# Modelled nanobody variants against an alanine–tRNA ligase

The target is alanine–tRNA ligase from Candidatus Bathyarchaeota, possibly a single domain of it.

Target sequence: MIQTANEAIKQNESTVTIFFGSNKKIANIVVMAGNTAVKKGVNAVEIVKKVAPIIGGGGGGKINFAQGGGPKPQNLQEAIRKAKELIKIQLEK

Starting nanobody, numbered sequentially along the chain: QVQLVESGGGSVQAGGSLRLSCAASGTTIRTKDIGWFRQAPGKEREGVAALDPSFNIMYYADSVKGRFTVSLDNAKNTVYLQMNSLKPEDTALYYCAAVEESDYDSIEPKDFDYWGQGTQVTVSA

Backbone model:
């Protein structure tokens, strides 16, 4: 079976998605996890609570969806790197 | 040598759709972190979307959330960027890029080793 663009989209149940943004004053990060990713150990709210302080703020949410923001947009890339690291750690459990 | 070739750019009216392709040669794309970047005139190149296929992690800038989707076709060694609900502010030269190592740590252009030549997307009001 060959993966196609439609099949890759429909396989989002195993996907962890990070949305990010910043302007001159604030940064934000959102973590979403599909059902299969959650079953494998991904916990979006744990990730956001650990990375939101990097951008100087806080966050919250649920096991499959969490968001955070803060007033240190210069730290957004560090927060994204940490989020990826935490996802990998969660998936290795 | 790794080569990335973008295609699928063009002109559309606001609200339209385009699908960009990034065909890779000299490497197996599913073992690489792949990013899509864009640069509008007078602006710095910015990350739009990225994919870590090893861990099934996808990244999107807020500005394209819900409108753009990245995907991978392993058989064609090609990454796609589906762009829906296009806006004039999406007008830019779009690039795909890849890291030489398998560990993708950010969406910053400086972290990517290989770049395509770019494909122009123009969205008129």
């Amino acid at each position: 079976m060959i993966q196609t663009a439609n099949e890759a989209i429909k396989q989002n149940e195993s996907t962890v998605t990070i949305f990010f943004g910043s302007n001159k004053k604030i940064a934000n990060i959102v973590v979403m996890a599909g059902n299969t990713a959650v079953k494998k150990g991904v916990n979006a709210v744990e990730i956001v609570k650990k990375v939101a302080p990097i951008i100087g703020g806080g966050g919250g949410g649920k096991i499959n969806f969490a968001q955070g923001g803060g007033p240190k947009p210069q730290n957004l890339q560090e927060a994204i790197r940490k989020a990826k690291e935490l996802i990998k750690i969660q998936l290795e459990k | 040598q790794v080569q990335l070739v973008e295609s699928g750019g063009g002109s559309v009216q606001a609200g339209g759709s385009l699908r960009l392709s990034c065909a890779a040669s000299g490497t197996t794309i599913r073992t690489k972190d792949i990013g899509w970047f864009r640069q509008a005139p007078g602006k710095e190149r910015e990350g739009v979307a990225a994919l870590d296929p090893s861990f099934n992690i996808m990244y999107y800038a807020d500005s394209v959330k819900g409108r753009f989707t990245v995907s991978l076709d392993n058989a064609k060694n090609t990454v796609y960027l589906q762009m829906n609900s296009l806006k004039p502010e999406d007008t830019a030269l779009y690039y795909c890029a890849a890291v030489e190592e398998s560990d993708y740590d950010s969406i910053e252009p400086k972290d990517f080793d290989y770049w395509g030549q770019g494909t122009q997307v123009t969205v008129s009001a």

Every structure and binding outcome described here is a computational prediction rather than a measurement.

## F55N and I57V

Swapping in F55N and I57V is predicted to leave the nanobody a weaker binder. In the binder's CDR2, Phe55 rests against the target's helical Lys88 and Leu91, whereas the smaller, polar Asn55 keeps only Leu91. Val57 retains the contact that Ile57 makes with target Ile87 and adds Val16 and Ile18. The lost nonpolar surface at 55 may outweigh that gain, but the replacements are not tested apart. The starting design stays.

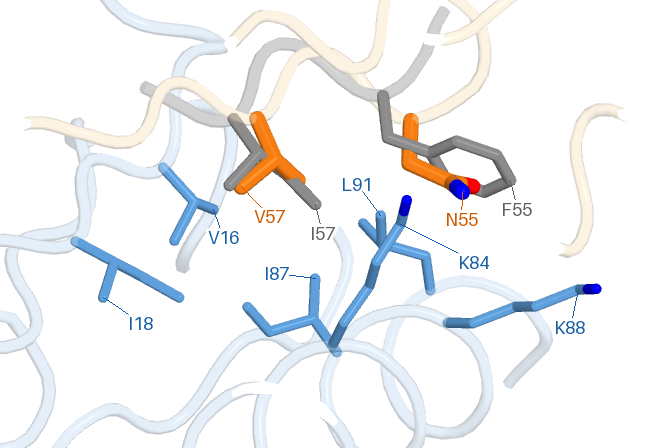
I57V and F55N near target Val16, Ile18, Ile87, Lys88 and Leu91, with old side chains gray, new ones orange and target residues blue. Dashes in these pictures mark polar contacts in a single prediction; only those that persist from model to model count as bonds in the text.

## F55L

Under the F55L variant, the modelled interaction with the target is favoured. Leu55 gives up target Leu91 but lies against Lys84 as well as Lys88, and the binder's Ile57 gains target Ile18. A lysine has a long hydrocarbon stem beneath its charge, which probably suits leucine better than it does asparagine. F55L is carried forward.

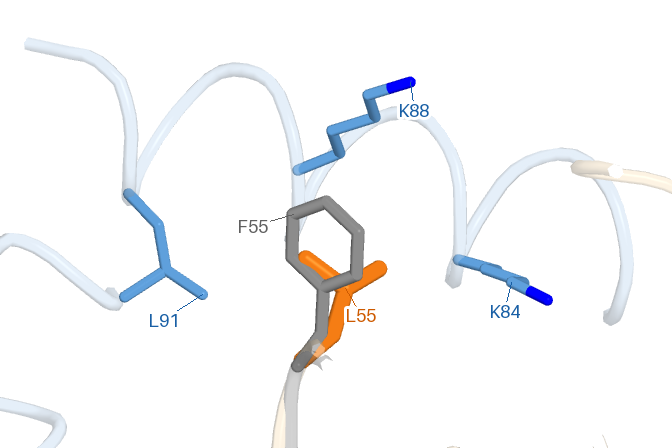
F55L beside target Lys84, Lys88 and Leu91.

## D33N, L55Q, I57R and S102N

With D33N, L55Q, I57R and S102N, predicted affinity is far lower than that of the best design so far. The variant cannot be placed reliably on the target, so only the old contacts are known. Asp33 in CDR1 forms a salt bridge with target Lys84, which Ser102 in CDR3 only grazes. Leu55 and Ile57 cover the lysine stems and target Ile18 and Ile87. Polar groups here, especially an arginine near lysines, plausibly fit badly, though no single replacement can be blamed. None is kept.

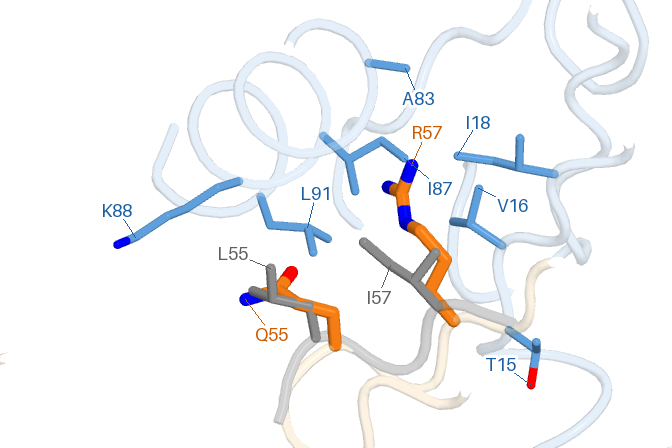
I57R and L55Q, with the variant laid onto the earlier design's pose, near target Ile18, Ile87, Lys88 and Leu91.

## D33G and Y59K

Introducing D33G and Y59K is expected to make a much weaker binder, again with no trustworthy binding geometry. Glycine cannot form Asp33's salt bridge to target Lys84. Tyr59 in CDR2 sits against target Ile18 and Ile80, and a lysine there would bring positive charge into a greasy patch close to Lys84. Either could contribute, and both are dropped.

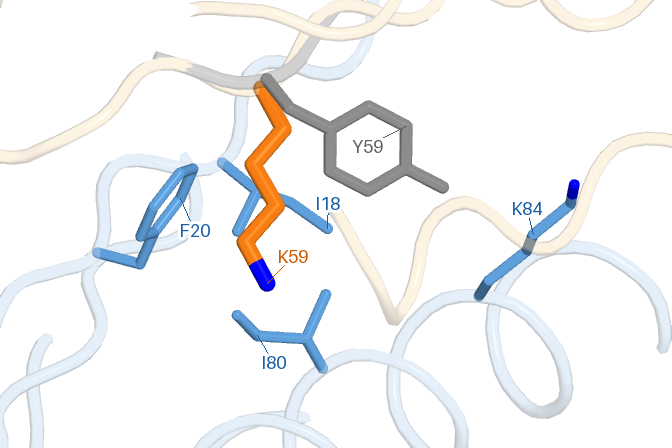
Y59K, with the variant laid onto the earlier design's pose, near target Ile18, Phe20, Ile80 and Lys84.

## Y104V and E108D

With Y104V and E108D in CDR3, the computed interaction is favoured. Tyr104 only brushes target Lys84, while Val104 forms a backbone hydrogen bond with it. Asp108 keeps Glu108's contact with target Gln77 and adds a backbone hydrogen bond, although the binder's Ile107 loses touch with Gln77. The smaller side chains may let the loop settle better against the helix. Both replacements are carried forward, with the credit undivided.

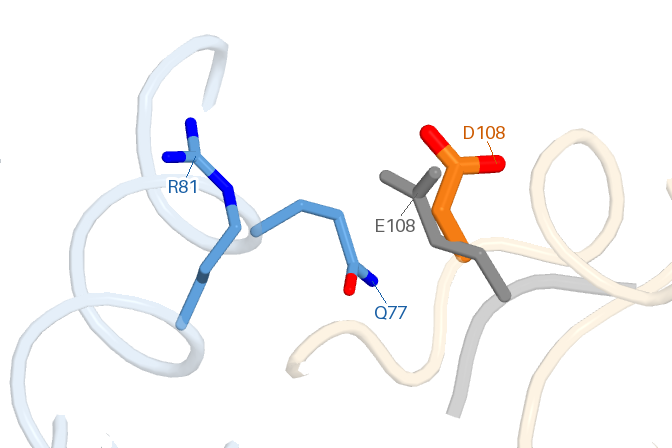
E108D beside target Gln77 and Arg81.

## I107V

The I107V variant's predicted affinity is about the same as that of the best design so far. Ile107 in CDR3 touches target Phe20 and Ile80, and valine, one carbon smaller, reaches only Phe20. The Ile80 contact therefore seems to add little at this position. Ile107 stays.

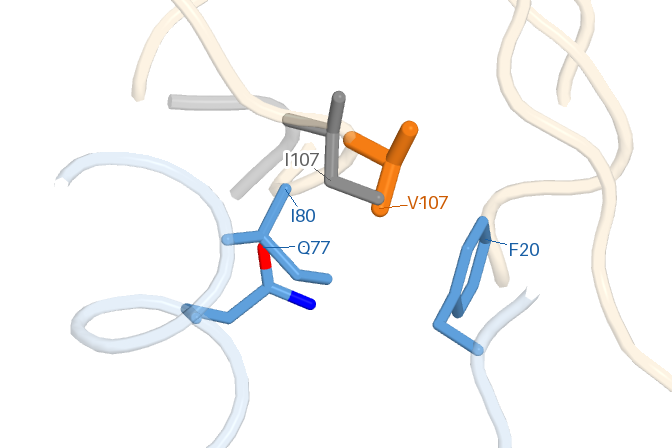
I107V among target Phe20, Gln77 and Ile80.

## S102D

Swapping in S102D should, by prediction, leave a roughly equal binder. Neither serine nor aspartate at this CDR3 position makes a lasting contact with the target. An extra negative charge might seem attractive near a basic helix, but it apparently needs a partner within reach. Ser102 stays.

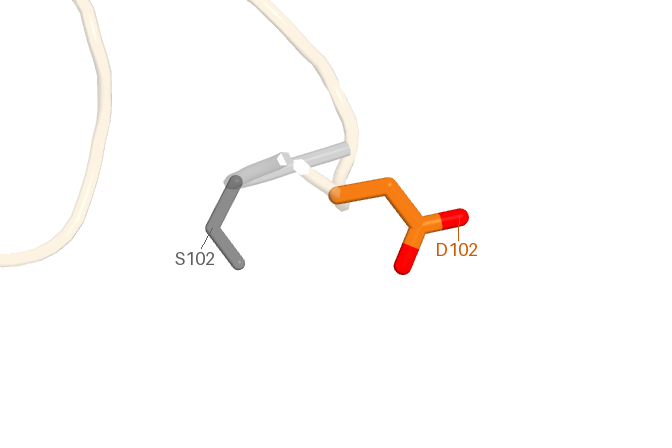
S102D, with no target residue close enough to be drawn.

## D52Q

Under D52Q, the modelled interaction is strongly disfavoured. Asp52 in CDR2 both touches target Lys84 and forms a salt bridge with it. The longer, neutral glutamine still touches the lysine but cannot pair with its charge. Because this replacement comes alone, it is good evidence that the charge pair matters. Asp52 is retained.

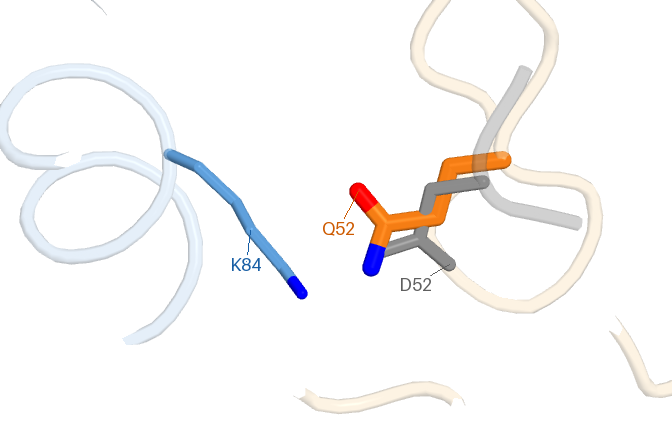
D52Q beside target Lys84.

## M58F

For M58F, computed affinity is essentially unchanged. Like Met58, Phe58 in CDR2 leans on target Thr15 and makes backbone-to-backbone hydrogen bonds with Val16 and Ile18. The binder's Asn56 also gains a hydrogen bond to target Ser14, to no evident benefit. Position 58 seems to work largely through its main chain, which pairs with the target's strand with either side chain. Met58 stays.

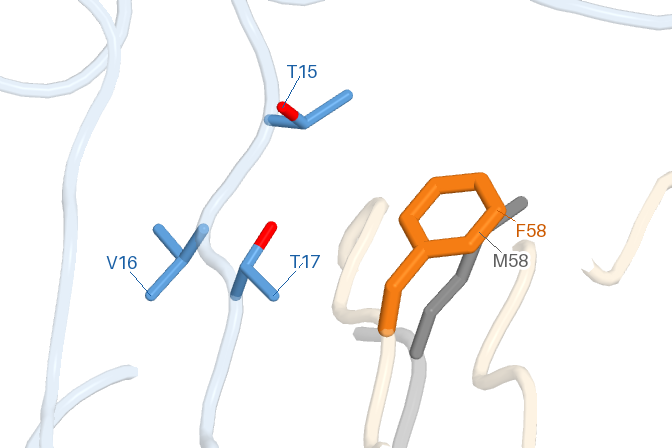
M58F along target Thr15, Val16 and Thr17.

## D33N, I57L, D105W and D108N

Combining D33N, I57L, D105W and D108N is predicted to give a far weaker binder. Asn33 loses the salt bridge and scarcely reaches target Lys84. In CDR3, Asp105 lies against target Arg81 and Lys84, whereas Trp105 meets Ile80 instead.

Elsewhere, Leu57 keeps Ile57's contacts and adds target Val16, Asn108 holds target Gln77 as Asp108 does, and the binder's Ile107 regains Gln77. Removing three negative charges opposite a basic helix is the likeliest cause of the decline, though their shares are unknown. The variant is set aside.

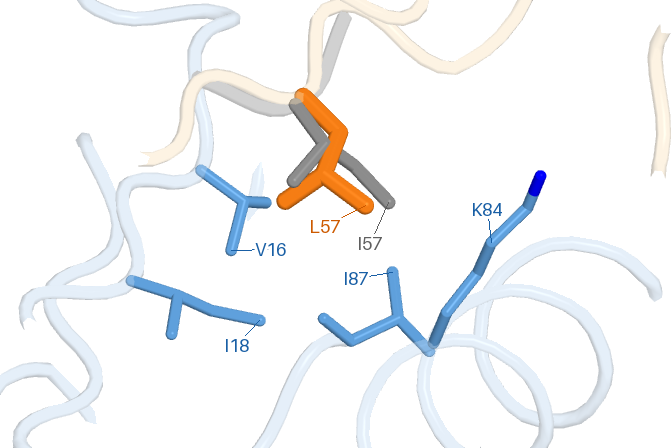
I57L among target Val16, Ile18, Lys84 and Ile87.

## N56H and I57V

With N56H and I57V, the predicted interaction is disfavoured. His56 in CDR2 preserves Asn56's contact with target Thr15 and its backbone bond to Val16. Val57 keeps target Ile87 but loses Ile18 and Lys84. Valine at 57 has now appeared in two weaker variants, yet it gained contacts in the first and had a companion replacement in both, so it is only a suspect. Neither change is kept.

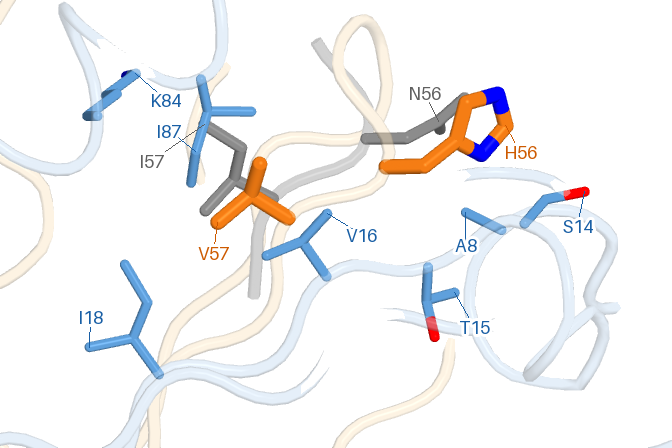
N56H and I57V near target Thr15, Val16, Ile18, Lys84 and Ile87.

## D33N and I107V

With D33N and I107V, modelled affinity is about level with the best design so far. Asn33 loses the salt bridge to target Lys84 and finds no stable substitute. Val107 keeps target Phe20 and trades Ile80 for a backbone hydrogen bond with Gln77. The binder's Met58 gains target Thr17, while framework Asp62 loses side-chain contacts with target Phe20, Gly21 and Asn28.

Since I107V alone is neutral, Asp33's salt bridge looks dispensable here, unlike Asp52's. Its loss alone is thus unlikely to explain the earlier large declines. The best design so far is unchanged.

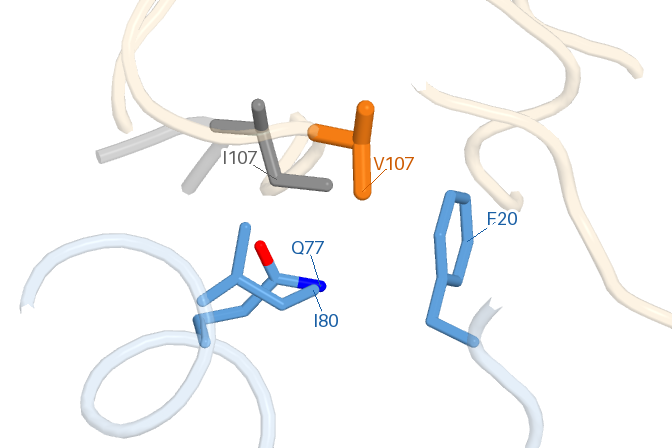
I107V near target Phe20, Gln77 and Ile80.

## D33W, D52Q, M58Y and I107W

Swapping in D33W, D52Q, M58Y and I107W is expected to leave a much weaker binder, which docks in a different pose. The salt bridges to target Lys84 vanish, as does position 58's strand pairing. Trp33 now meets target Val30 and hydrogen bonds to Gln67, Trp107 meets Ile63, Tyr58 skims Thr4, and Gln52 has no regular partner. D52Q is costly even alone, and the bulky rings may further obstruct the original fit. All are discarded.

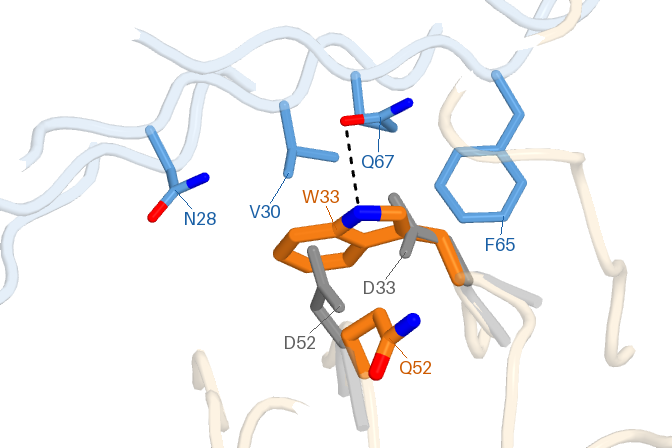
D33W and D52Q, with the old binder laid onto the new pose, near target Asn28, Val30, Phe65 and Gln67.

## M58V, Y59I, V104H and I107V

Under M58V, Y59I, V104H and I107V, the computed interaction is favoured. Val58 keeps the strand pairing and target Thr15 and adds Thr17. Ile59 keeps target Ile18 and exchanges Ile80 for Phe20. Both are beta-branched residues, which generally suit a strand.

In CDR3, His104 gives up the backbone bond to target Lys84 and only grazes Arg81. Val107 keeps target Phe20 and again swaps Ile80 for a backbone bond with Gln77. The binder's Ser106 now hydrogen bonds to Gln77 and nestles against it and Ile80, while Leu55 loses target Lys84. A better seated strand and loop may explain the gain, but no replacement can claim it alone. All four are carried forward.

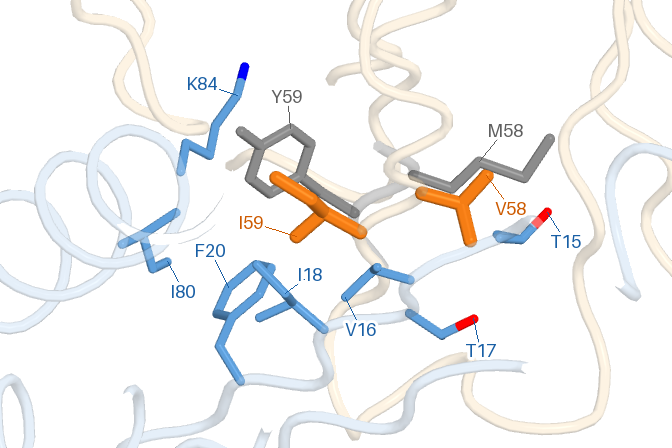
M58V and Y59I near target Thr15, Thr17, Ile18, Phe20 and Ile80.

## N56L, I59T, D105W and V107W

With N56L, I59T, D105W and V107W, predicted affinity is far lower. Leu56 keeps the backbone bond to target Val16 and adds Ser14. Thr59 still touches target Ile18 and Phe20, but with a more polar side chain. Trp105 spreads over target Ile80, Arg81 and Lys84 at the cost of Asp105's salt bridge to Lys84. Trp107 touches target Phe20 and Gln77 but loses the backbone bond.

The binder's Leu51 and Val58 gain target Ile9, while its Val58, Ala61 and Asp62 lose contacts with target Thr17, Phe20 and Asn28, respectively. The added bulk may be disturbing the strand pairing as well as displacing polar bonds. None is kept.

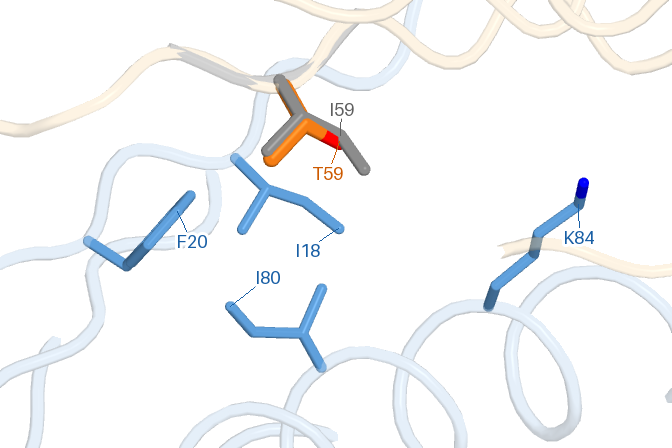
I59T among target Ile18, Phe20, Ile80 and Lys84.

## S106Q

Introducing S106Q is predicted to weaken binding. Ser106 fits against target Gln77, Ile80 and Arg81 and hydrogen bonds to Gln77. Gln106 loses all of this and only skirts Lys84, suggesting that the space suits a small polar side chain. New hydrogen bonds from the binder's Asn56 to target Ser14 and Thr15 do not make up the difference. Ser106 stays.

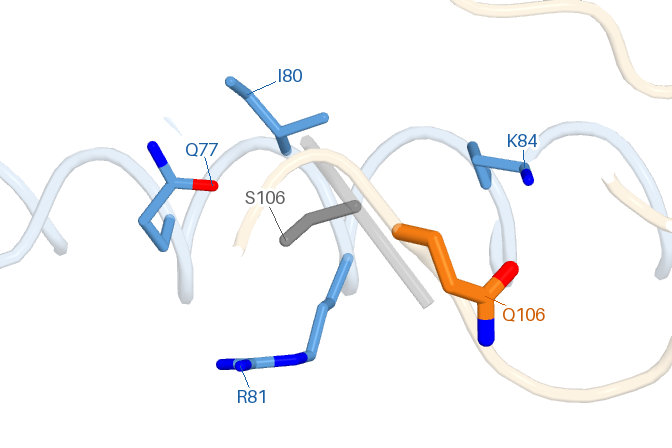
S106Q near target Gln77, Ile80, Arg81 and Lys84.

## V107L

Under V107L, the modelled interaction is disfavoured. Leu107 keeps valine's contact with target Phe20 and its backbone bond to Gln77, so its own contacts do not explain the result. However, the binder's Ser106 loses target Ile80, and Ile57 loses target Ile18. Isoleucine performs like valine in an earlier design, so leucine's different branching, more than its size, may unsettle the fit. Val107 stays.

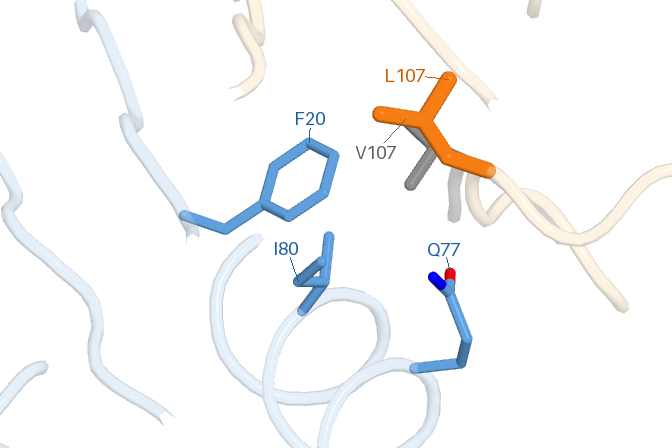
V107L among target Phe20, Gln77 and Ile80.

## The resulting design

The best design overall carries F55L, M58V, Y59I, Y104H, I107V and E108D. It is predicted to bind far better than the starting nanobody, through a confidently modelled interface.

Final sequence: QVQLVESGGGSVQAGGSLRLSCAASGTTIRTKDIGWFRQAPGKEREGVAALDPSLNIVIYADSVKGRFTVSLDNAKNTVYLQMNSLKPEDTALYYCAAVEESDHDSVDPKDFDYWGQGTQVTVSA

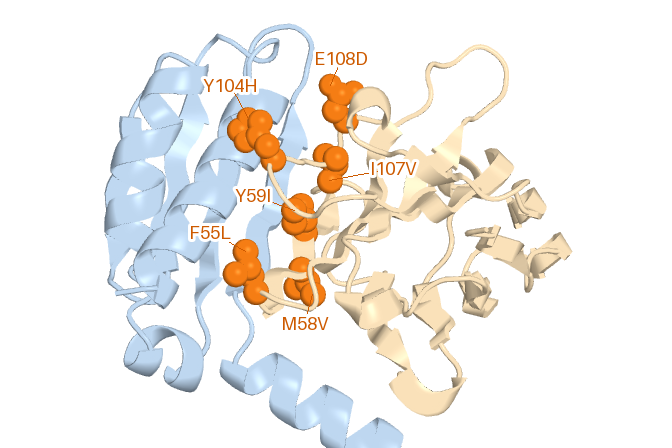
The whole final complex, with the target pale blue, the binder pale orange and side chains that differ from the start as orange spheres.

## What this target wants from a binder

The predictions favour a binder that pairs with the target's strand while gripping the neighbouring helix. Binder Asn56, Val58, Tyr60 and Asp62 make backbone bonds along target Val16, Ile18 and Phe20, with Ala61 and Lys65 resting on Phe20 and Phe19. Medium-sized nonpolar side chains appear to suit the adjoining surface: Leu55 on target Lys88, Ile57 between Ile18 and Ile87, Ile59 on Ile18 and Phe20, and valine or isoleucine at 107 on Phe20.

The helix favours acidic partners. Binder Asp52 has the clearest support, pairing with target Lys84 alongside Asp105 and the more dispensable Asp33. Binder Asp108 and Asp111 pair with target Arg81, and small, polar Ser106 holds target Gln77. Position 58 accepts several nonpolar side chains, and 102 seems to matter little.

The predictions argue against glutamine at 52 or 106 and leucine at 107. Less certainly, because the replacements come in groups, they also discourage removing several acidic residues at once, placing polar or positive side chains at 55, 57 or 59, and crowding CDR3 with tryptophan.